# Tuning a minibinder against a Gcp-like protein

The starting design is an 80-residue minibinder that lays two helices against a Gcp-like domain-containing protein from Campylobacterota.

Target: MQNPSHSCQLLVISIATPLLVGIYRNGVLVETISSEKKTSEILLPIIMDALEQYPVESIIYTRSPGSYMAIKLTYIMLKTIEIVRDIPCYGCSGFTLNDGQPIKAIGNLYFIKEKETIITKKYEQPPLTTFRLPQRIHDLELDEESTPEYLLPAV

Starting binder: MKFRDELEELLFEVLFKLIAEILKIMLNKDPNPKERQKKIKAVSRPILRVFFEDEGEDEELEEEIEEALLERFERNRRRR

Predicted structure:
């Protein structure tokens, strides 16, 4: 039955370790995939396997903030899939997925969300930061843009 | 093809291989060679945007990326 009860979405959180991928059916989380491996090594197999098992109609990823490499890898992968399979990709903020906790930038430097701005701050020891897949995908606020948002300037 | 620094060049190499792998996996079962080429061409524009941001549209660079992806894909098929 191809009605709304079988519509599936993926959520990809690739800006932290472990990599988290959630599979949603009719907006409700039905499978969680977690990996300590690098995004470049494991994300594509995870997504392709999900596409074979579920009628995925859209994919959401964390477009900001985070590792330049992780965000670009994820976006290009999802955009290529969008072009080939007509599965749209959307972006969201990582801060909506870790309760507004710090997000690693590079080394001991972290992104901090303060009200309406994002700043960077150094930490003497790693701060608590835990990402979770929401139980309901529709509670997640999507950004207007799906393209990567890079918050550190290129040098 | 010219890159701003060594990091950008390394990232391009990684992403190019990843894109080529995706195209191979997803298009290998597509029987229509014209549709495969159309999709491969369509992928080159996002690559340009990601790596060369404010470069605007660079038709020669886009064609270079497209040709590289087509050559890699077709080398394994030999079906022209």
């Amino acid at each position: 039955m191809q009605n709304p009860s079988h519509s599936c979405q993926l959520l990809v959180i690739s800006i932290a370790t472990p990599l988290l991928v959630g599979i949603y059916r009719n907006g409700v989380l039905v499978e969680t995939i977690s990996s300590e491996k690098k995004t470049s090594e494991i994300l594509l197999p995870i997504i392709m396997d999900a596409l074979e098992q579920y009628p995925v109609e859209s994919i959401i990823y964390t477009r900001s903030p985070g590792s330049y490499m992780a965000i670009k890898l994820t976006y290009i992968m999802l955009k290529t899939i969008e072009i080939v399979r007509d599965i749209p990709c959307y972006g969201c903020s990582g801060f909506t997925l870790n309760d507004g906790q710090p997000i690693k930038a590079i080394g001991n430097l972290y992104f901090i969300k303060e009200k309406e701005t994002i700043i960077t701050k150094k930490y003497e020891q790693p701060p608590l930061t835990t990402f979770r897949l929401p139980q309901r995908i529709h509670d997640l606020e999507l950004d207007e843009e799906s393209t990567p948002e890079y918050l550190l300037p290129a040098v | 093809m010219k890159f701003r620094d060594e990091l950008e060049e390394l990232l391009f190499e990684v992403l190019f291989k990843l894109i080529a792998e995706i195209l191979k996996i997803m298009l290998n079962k597509d029987p229509n060679p014209k549709e495969r080429q159309k999709k491969i061409k369509a992928v080159s524009r996002p690559i340009l945007r990601v790596f060369f941001e404010d470069e605007g549209e660079d038709e020669e660079l886009e064609e270079e990326i497209e040709e590289a992806l087509l050559e890699r894909f077709e080398r394994n098929r030999r079906r022209r």

Binder helix 1 runs along a largely hydrophobic target surface, from Met69 past Leu73 and Met77 to Val84. Helix 2 meets target Lys72, Tyr75, Lys79 and Ile83. All structures and binding changes here come from computation, not from experiments.

Mutations are always in the binder, and each mutant is compared with its parent, the best design so far.

## Mutant 1

Binder Leu18 rests on target Leu44 and Met77, and Leu23 on Thr80. What do L18W and L23T do?

Prediction: The mutant ranks far worse, with no reliable pose. Tryptophan may crowd the interface, or threonine may weaken the helix.

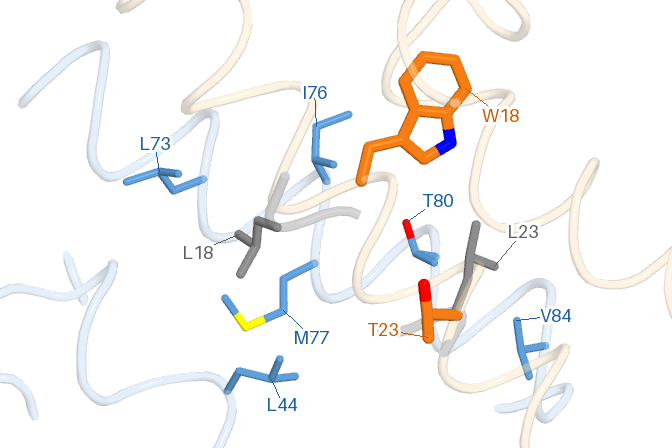
L18W and L23T on the parent's pose near target Leu44, Met77 and Thr80, with old side chains gray, new ones orange and target residues blue. Each close-up shows one of several predicted models, with close polar atoms joined by dashes; the text goes by what most predictions agree on, which may be fewer bonds.

## Mutant 2

Binder Ile22 contacts target Leu44, Met77 and Thr80, while Ile47 grazes Ile76. How do I22L and I47V fare?

Prediction: They come out far behind, and the binder cannot be placed confidently. Both preserve hydrophobicity, so shape probably matters.

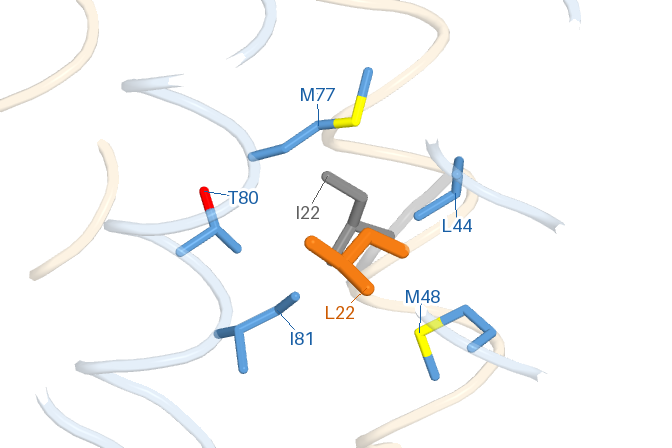
I22L near target Leu44, Met77 and Thr80.

## Mutant 3

Binder Leu27 and Lys39 touch target Val84, Lys39 also hydrogen-bonding to its backbone; Lys29 has no lasting contact. What follows from L27M, K29L and K39R?

Prediction: Binding becomes far less likely, by the model. No dependable pose remains to show which mutation is responsible.

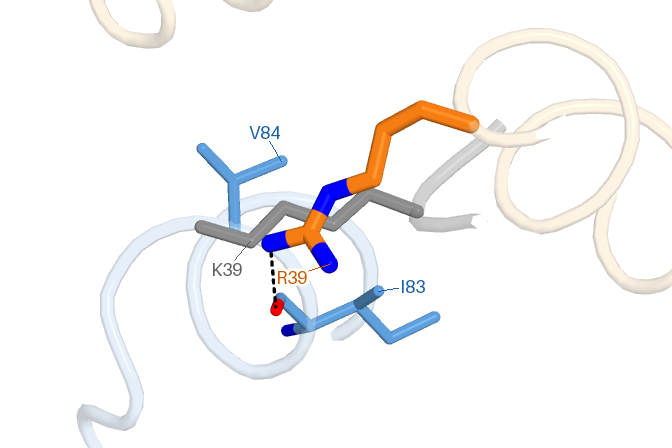
K39R beside target Ile83 and Val84.

## Mutant 4

What does L27Q do alone, replacing the leucine against target Val84?

Prediction: It ranks far worse, leaving the pose uncertain. A polar amide is probably a poor partner for valine's methyl groups.

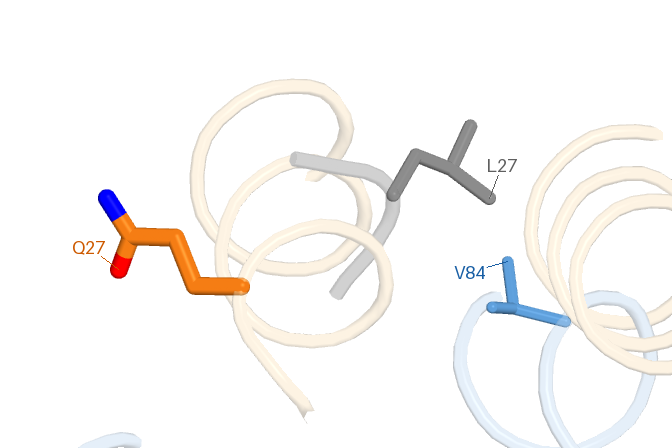
L27Q on the parent's pose, beside target Val84.

## Mutant 5

Binder Ile19 lies against target Ile76. What happens when I19V removes a carbon?

Prediction: The mutant comes out ahead and becomes the parent. Val19 only brushes target Ile76 and Thr80, while binder Val43 gains Thr80. The smaller side chain may let the helices settle better.

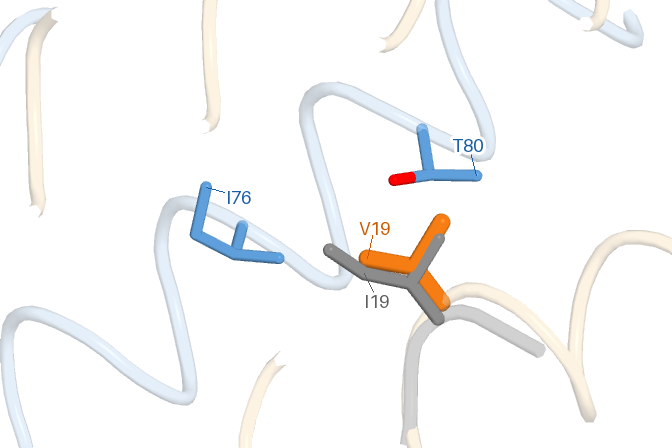
I19V near target Ile76 and Thr80.

## Mutant 6

In this parent, binder loop residue Glu53 touches target Ala154. Does removing its charge with E53Q matter?

Prediction: The ranking is about level, so the parent stays. Gln53 skims target Tyr150; the charge seems dispensable in this pose.

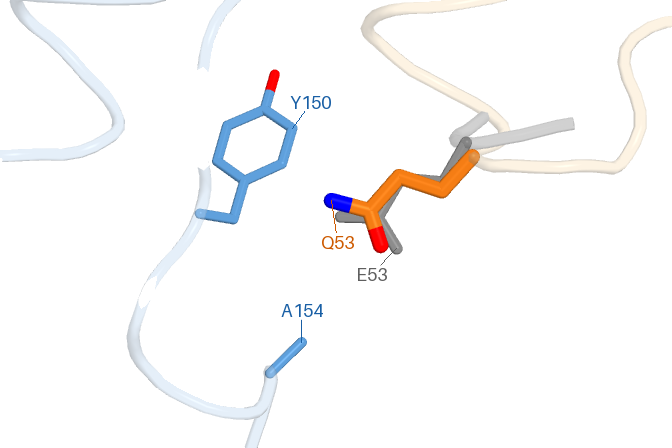
E53Q near target Tyr150 and Ala154.

## Mutant 7

Binder Val14 meets target Met69, and Pro46, within helix 2, meets Lys79. What do V14I and P46A bring?

Prediction: The mutant ranks far better and is the new parent. Ile14 lightly touches target Ser40 and Leu73, and Ala46 grazes Lys79. Binder Glu21, Ile22 and Lys39 gain target Leu44, Ile81 and Ile83, respectively. Alanine restores the backbone NH that proline lacks and may steady the helix, though neither mutation is tested alone.

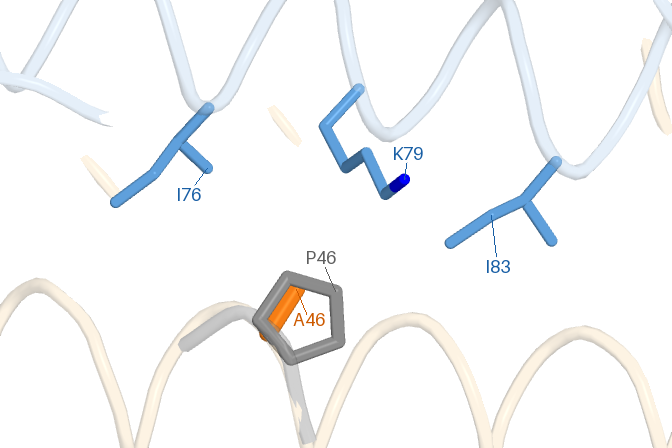
P46A near target Ile76, Lys79 and Ile83.

## Mutant 8

Binder Leu18 now sits on target Leu73 and Met77; Val19 brushes Ile76 and Thr80, and Leu23 brushes Thr80 and Val84. How do L18R, V19R and L23I compare?

Prediction: They fall far behind, without a trustworthy pose. Burying two charges against a nonpolar surface is the likeliest cost.

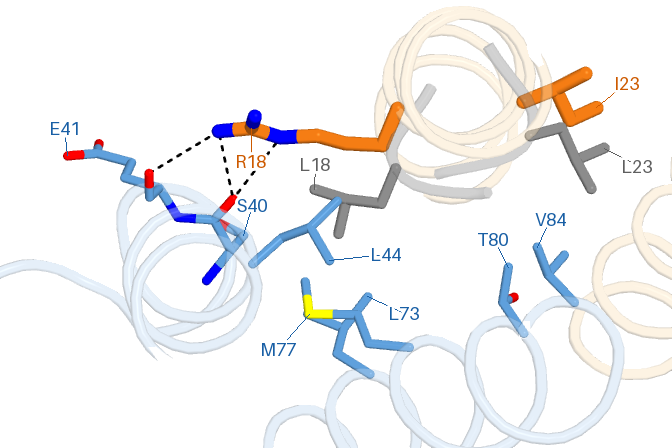
L18R and L23I near target Leu73, Met77, Thr80 and Val84.

## Mutant 9

Binder Met26 contacts target Met48, Ile81 and Arg85; Ala42 contacts Ile83, and Asp54 has no regular partner. What about M26W, A42R and D54E?

Prediction: This mutant ranks better, and all three carry forward. Trp26 keeps methionine's partners and adds target Leu44, Leu51 and Val84. Arg42 stays on Ile83, and Glu54 remains free. Binder Phe51 and Glu53 gain target Met69 and Lys72, respectively, though Lys39 loses its hydrogen bond. The broad indole ring plausibly helps most, but its effect is not isolated.

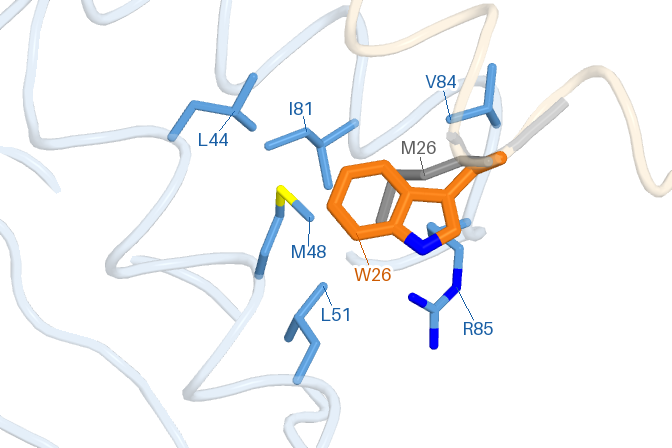
M26W among target Leu44, Met48, Leu51, Ile81, Val84 and Arg85.

## Mutant 10

Binder Leu15 covers target Leu73 and Ile76, Leu18 covers Ser40, Leu73 and Met77, and Ala46 grazes Lys79. What results from L15P, L18N and A46L?

Prediction: By the model, binding is far less likely. Pro15 keeps only Leu73; Asn18 keeps Met77 and hydrogen-bonds to Ser40's backbone; Leu46 reaches Tyr75, Ile76 and Lys79. Proline probably distorts helix 1, while asparagine sacrifices hydrophobic coverage.

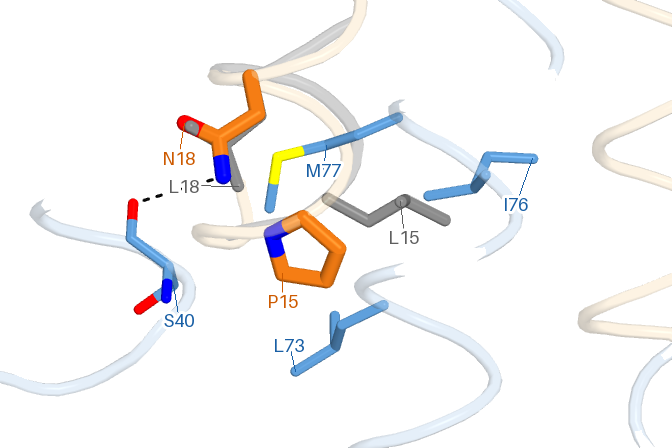
L15P and L18N near target Ser40, Leu73, Ile76 and Met77.

## Mutant 11

Binder Val43 nestles against target Thr80 and Ile83, and Glu53 forms a salt bridge with Lys72. What do V43W and E53W do?

Prediction: The pair ranks far worse, and no convincing pose emerges. Tryptophan may overfill valine's space, and Trp53 cannot form the salt bridge.

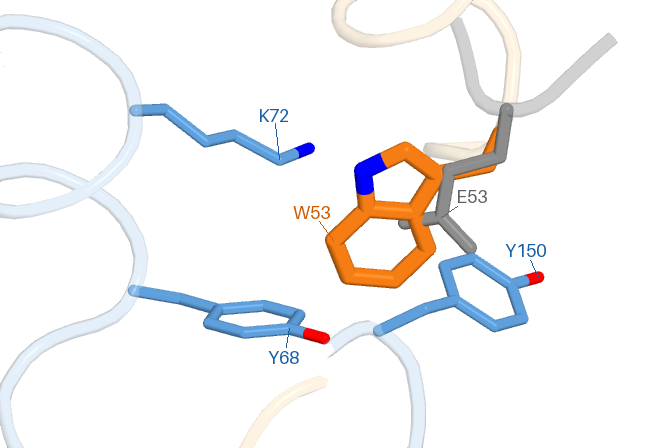
E53W near target Tyr68, Lys72 and Tyr150.

## Mutant 12

Binder Leu18 spans target Ser40, Leu73 and Met77, while Ile47 just reaches Ile76. How do L18S and I47L fare?

Prediction: They come out behind. Ser18 retains only Met77. Leu47 rests on Ile76, but binder Val50 loses that contact. Serine probably leaves the hydrophobic patch underfilled.

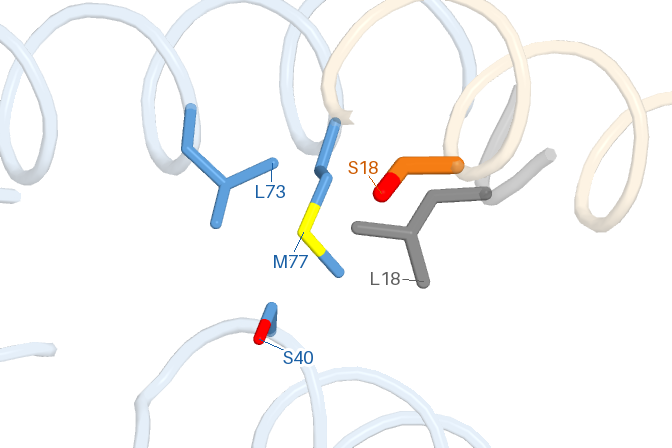
L18S near target Ser40, Leu73 and Met77.

## Mutant 13

Binder Leu15 lies on target Leu73 and Ile76, and Val19 skims Ile76 and Thr80. What follows from L15N and V19T?

Prediction: The mutant ranks worse. Asn15 keeps only Leu73, Thr19 makes valine's light contacts, and binder Leu18 loses Met77. Polar groups likely suit this greasy stretch poorly.

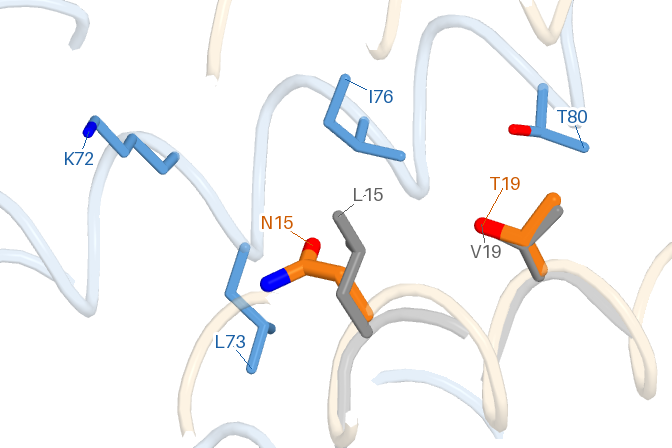
L15N and V19T near target Leu73, Ile76 and Thr80.

## Mutant 14

Binder Leu23 touches target Thr80, and Leu27 touches Val84. What is the effect of L23Q and L27M?

Prediction: The mutant lands far behind. The pose shifts, and neither new residue holds a target contact. The leucines may anchor this end of helix 1.

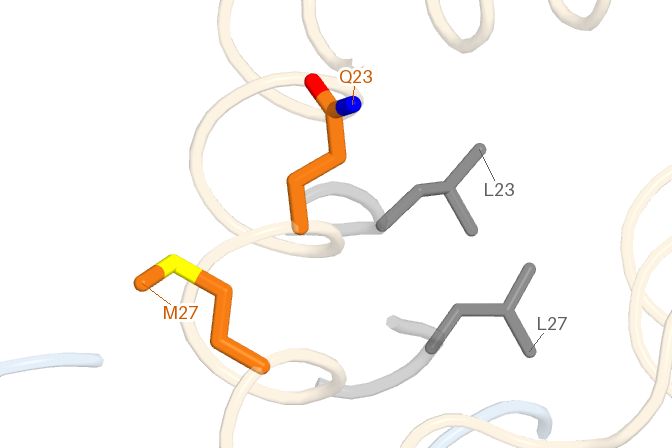
L23Q and L27M, with the old binder laid onto the new pose and no target residue close enough to draw.

## Mutant 15

Binder Ala46 is in light contact with target Lys79. What does A46L do alone?

Prediction: It roughly ties, and Ala46 stays. Leu46 meets target Ile76 and Lys79, while binder Glu53 loses its packing against Lys72. This tolerance suggests mutant 10 suffered mainly from its helix 1 mutations.

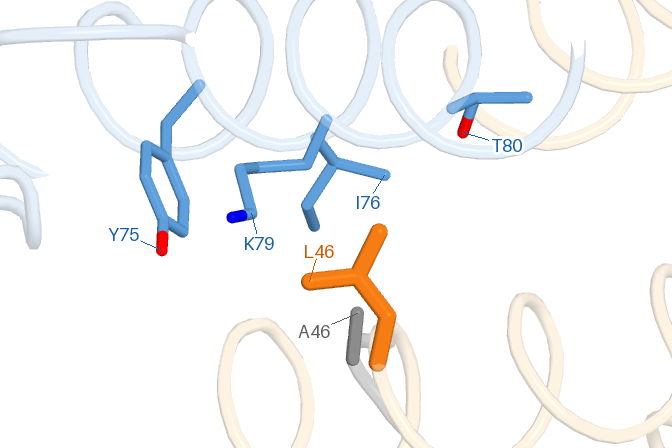
A46L near target Ile76 and Lys79.

## Mutant 16

Binder Arg49 has no consistent target partner, while Glu53 pairs with target Lys72. How do R49L and E53P compare?

Prediction: The model makes binding less likely. Neither new residue engages the target, and binder Val50 and Phe51 lose their backbone hydrogen bonds to Lys72. Since E53Q was harmless in an earlier parent, proline's backbone constraint may matter more than the missing charge.

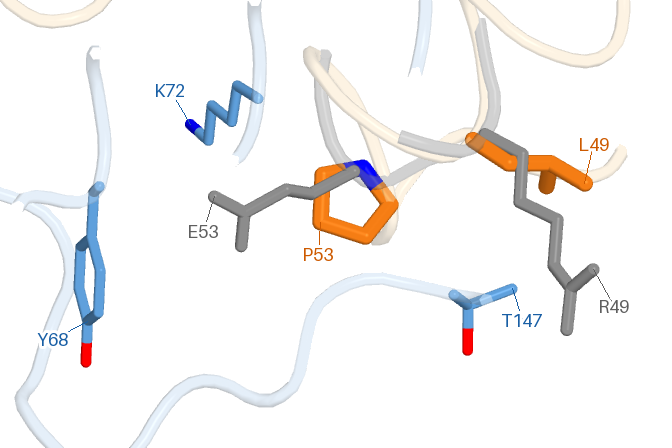
E53P and R49L near target Tyr68, Lys72 and Thr147.

## Mutant 17

Binder Leu15 contacts target Leu73 and Ile76, Trp26 fills the patch around Met48 and Ile81, and Arg42 touches Ile83. What do L15A, W26K and R42N yield?

Prediction: The mutant ranks worse. Ala15 only grazes leucine's partners, and Asn42 keeps Ile83. Lys26 retains Met48 and Arg85 and forms a salt bridge with target Glu52, but sits near Arg85's like charge. Lost hydrophobic contact probably outweighs the new ion pair.

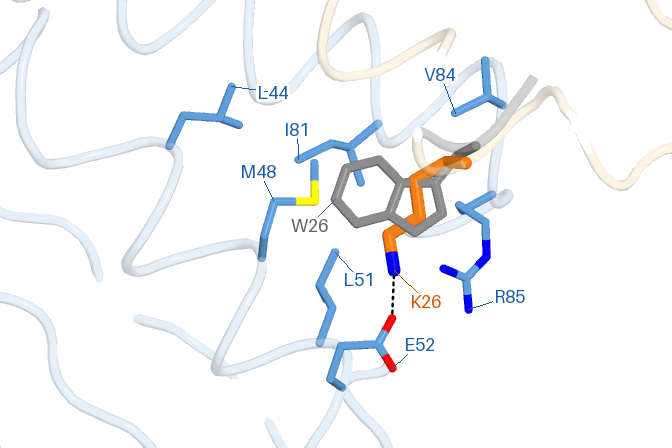
W26K near target Met48, Glu52, Ile81 and Arg85.

## The best design

Mutant 9 is best overall, carrying V14I, I19V, M26W, A42R, P46A and D54E. It ranks far better than the start, with a confidently predicted interface.

Final binder: MKFRDELEELLFEILFKLVAEILKIWLNKDPNPKERQKKIKRVSRAILRVFFEEEGEDEELEEEIEEALLERFERNRRRR

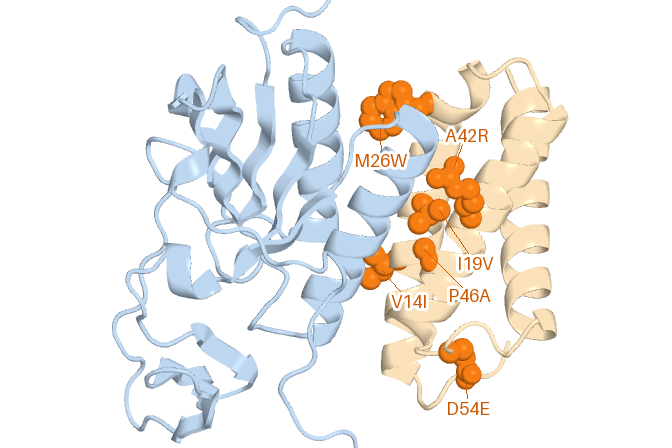
The final complex, with the target pale blue, the binder pale orange and side chains that differ from the start as orange spheres.

## What this target wants

The predictions favor a hydrophobic face on binder helix 1: Leu15 and Leu18 over target Leu73, Ile22 against Leu44 and Met77, Leu23 on Thr80, and Leu27 on Val84. The smaller valine is preferred to isoleucine at 19, and a large aromatic appears to suit 26.

On helix 2, they favor a compact Val43 against target Thr80 and Ile83, and alanine or leucine at 46. Binder Val50 and Phe51 offer backbone hydrogen bonds to target Lys72, with Glu53 adding a salt bridge.

They disfavor polar or charged replacements along the hydrophobic face, proline at 15 or 53, and tryptophan at 18 or 43. Even conservative swaps at 22 or 27 call for caution. Most of these inferences rest on combined mutations; among the harmful ones, only L27Q is tested alone.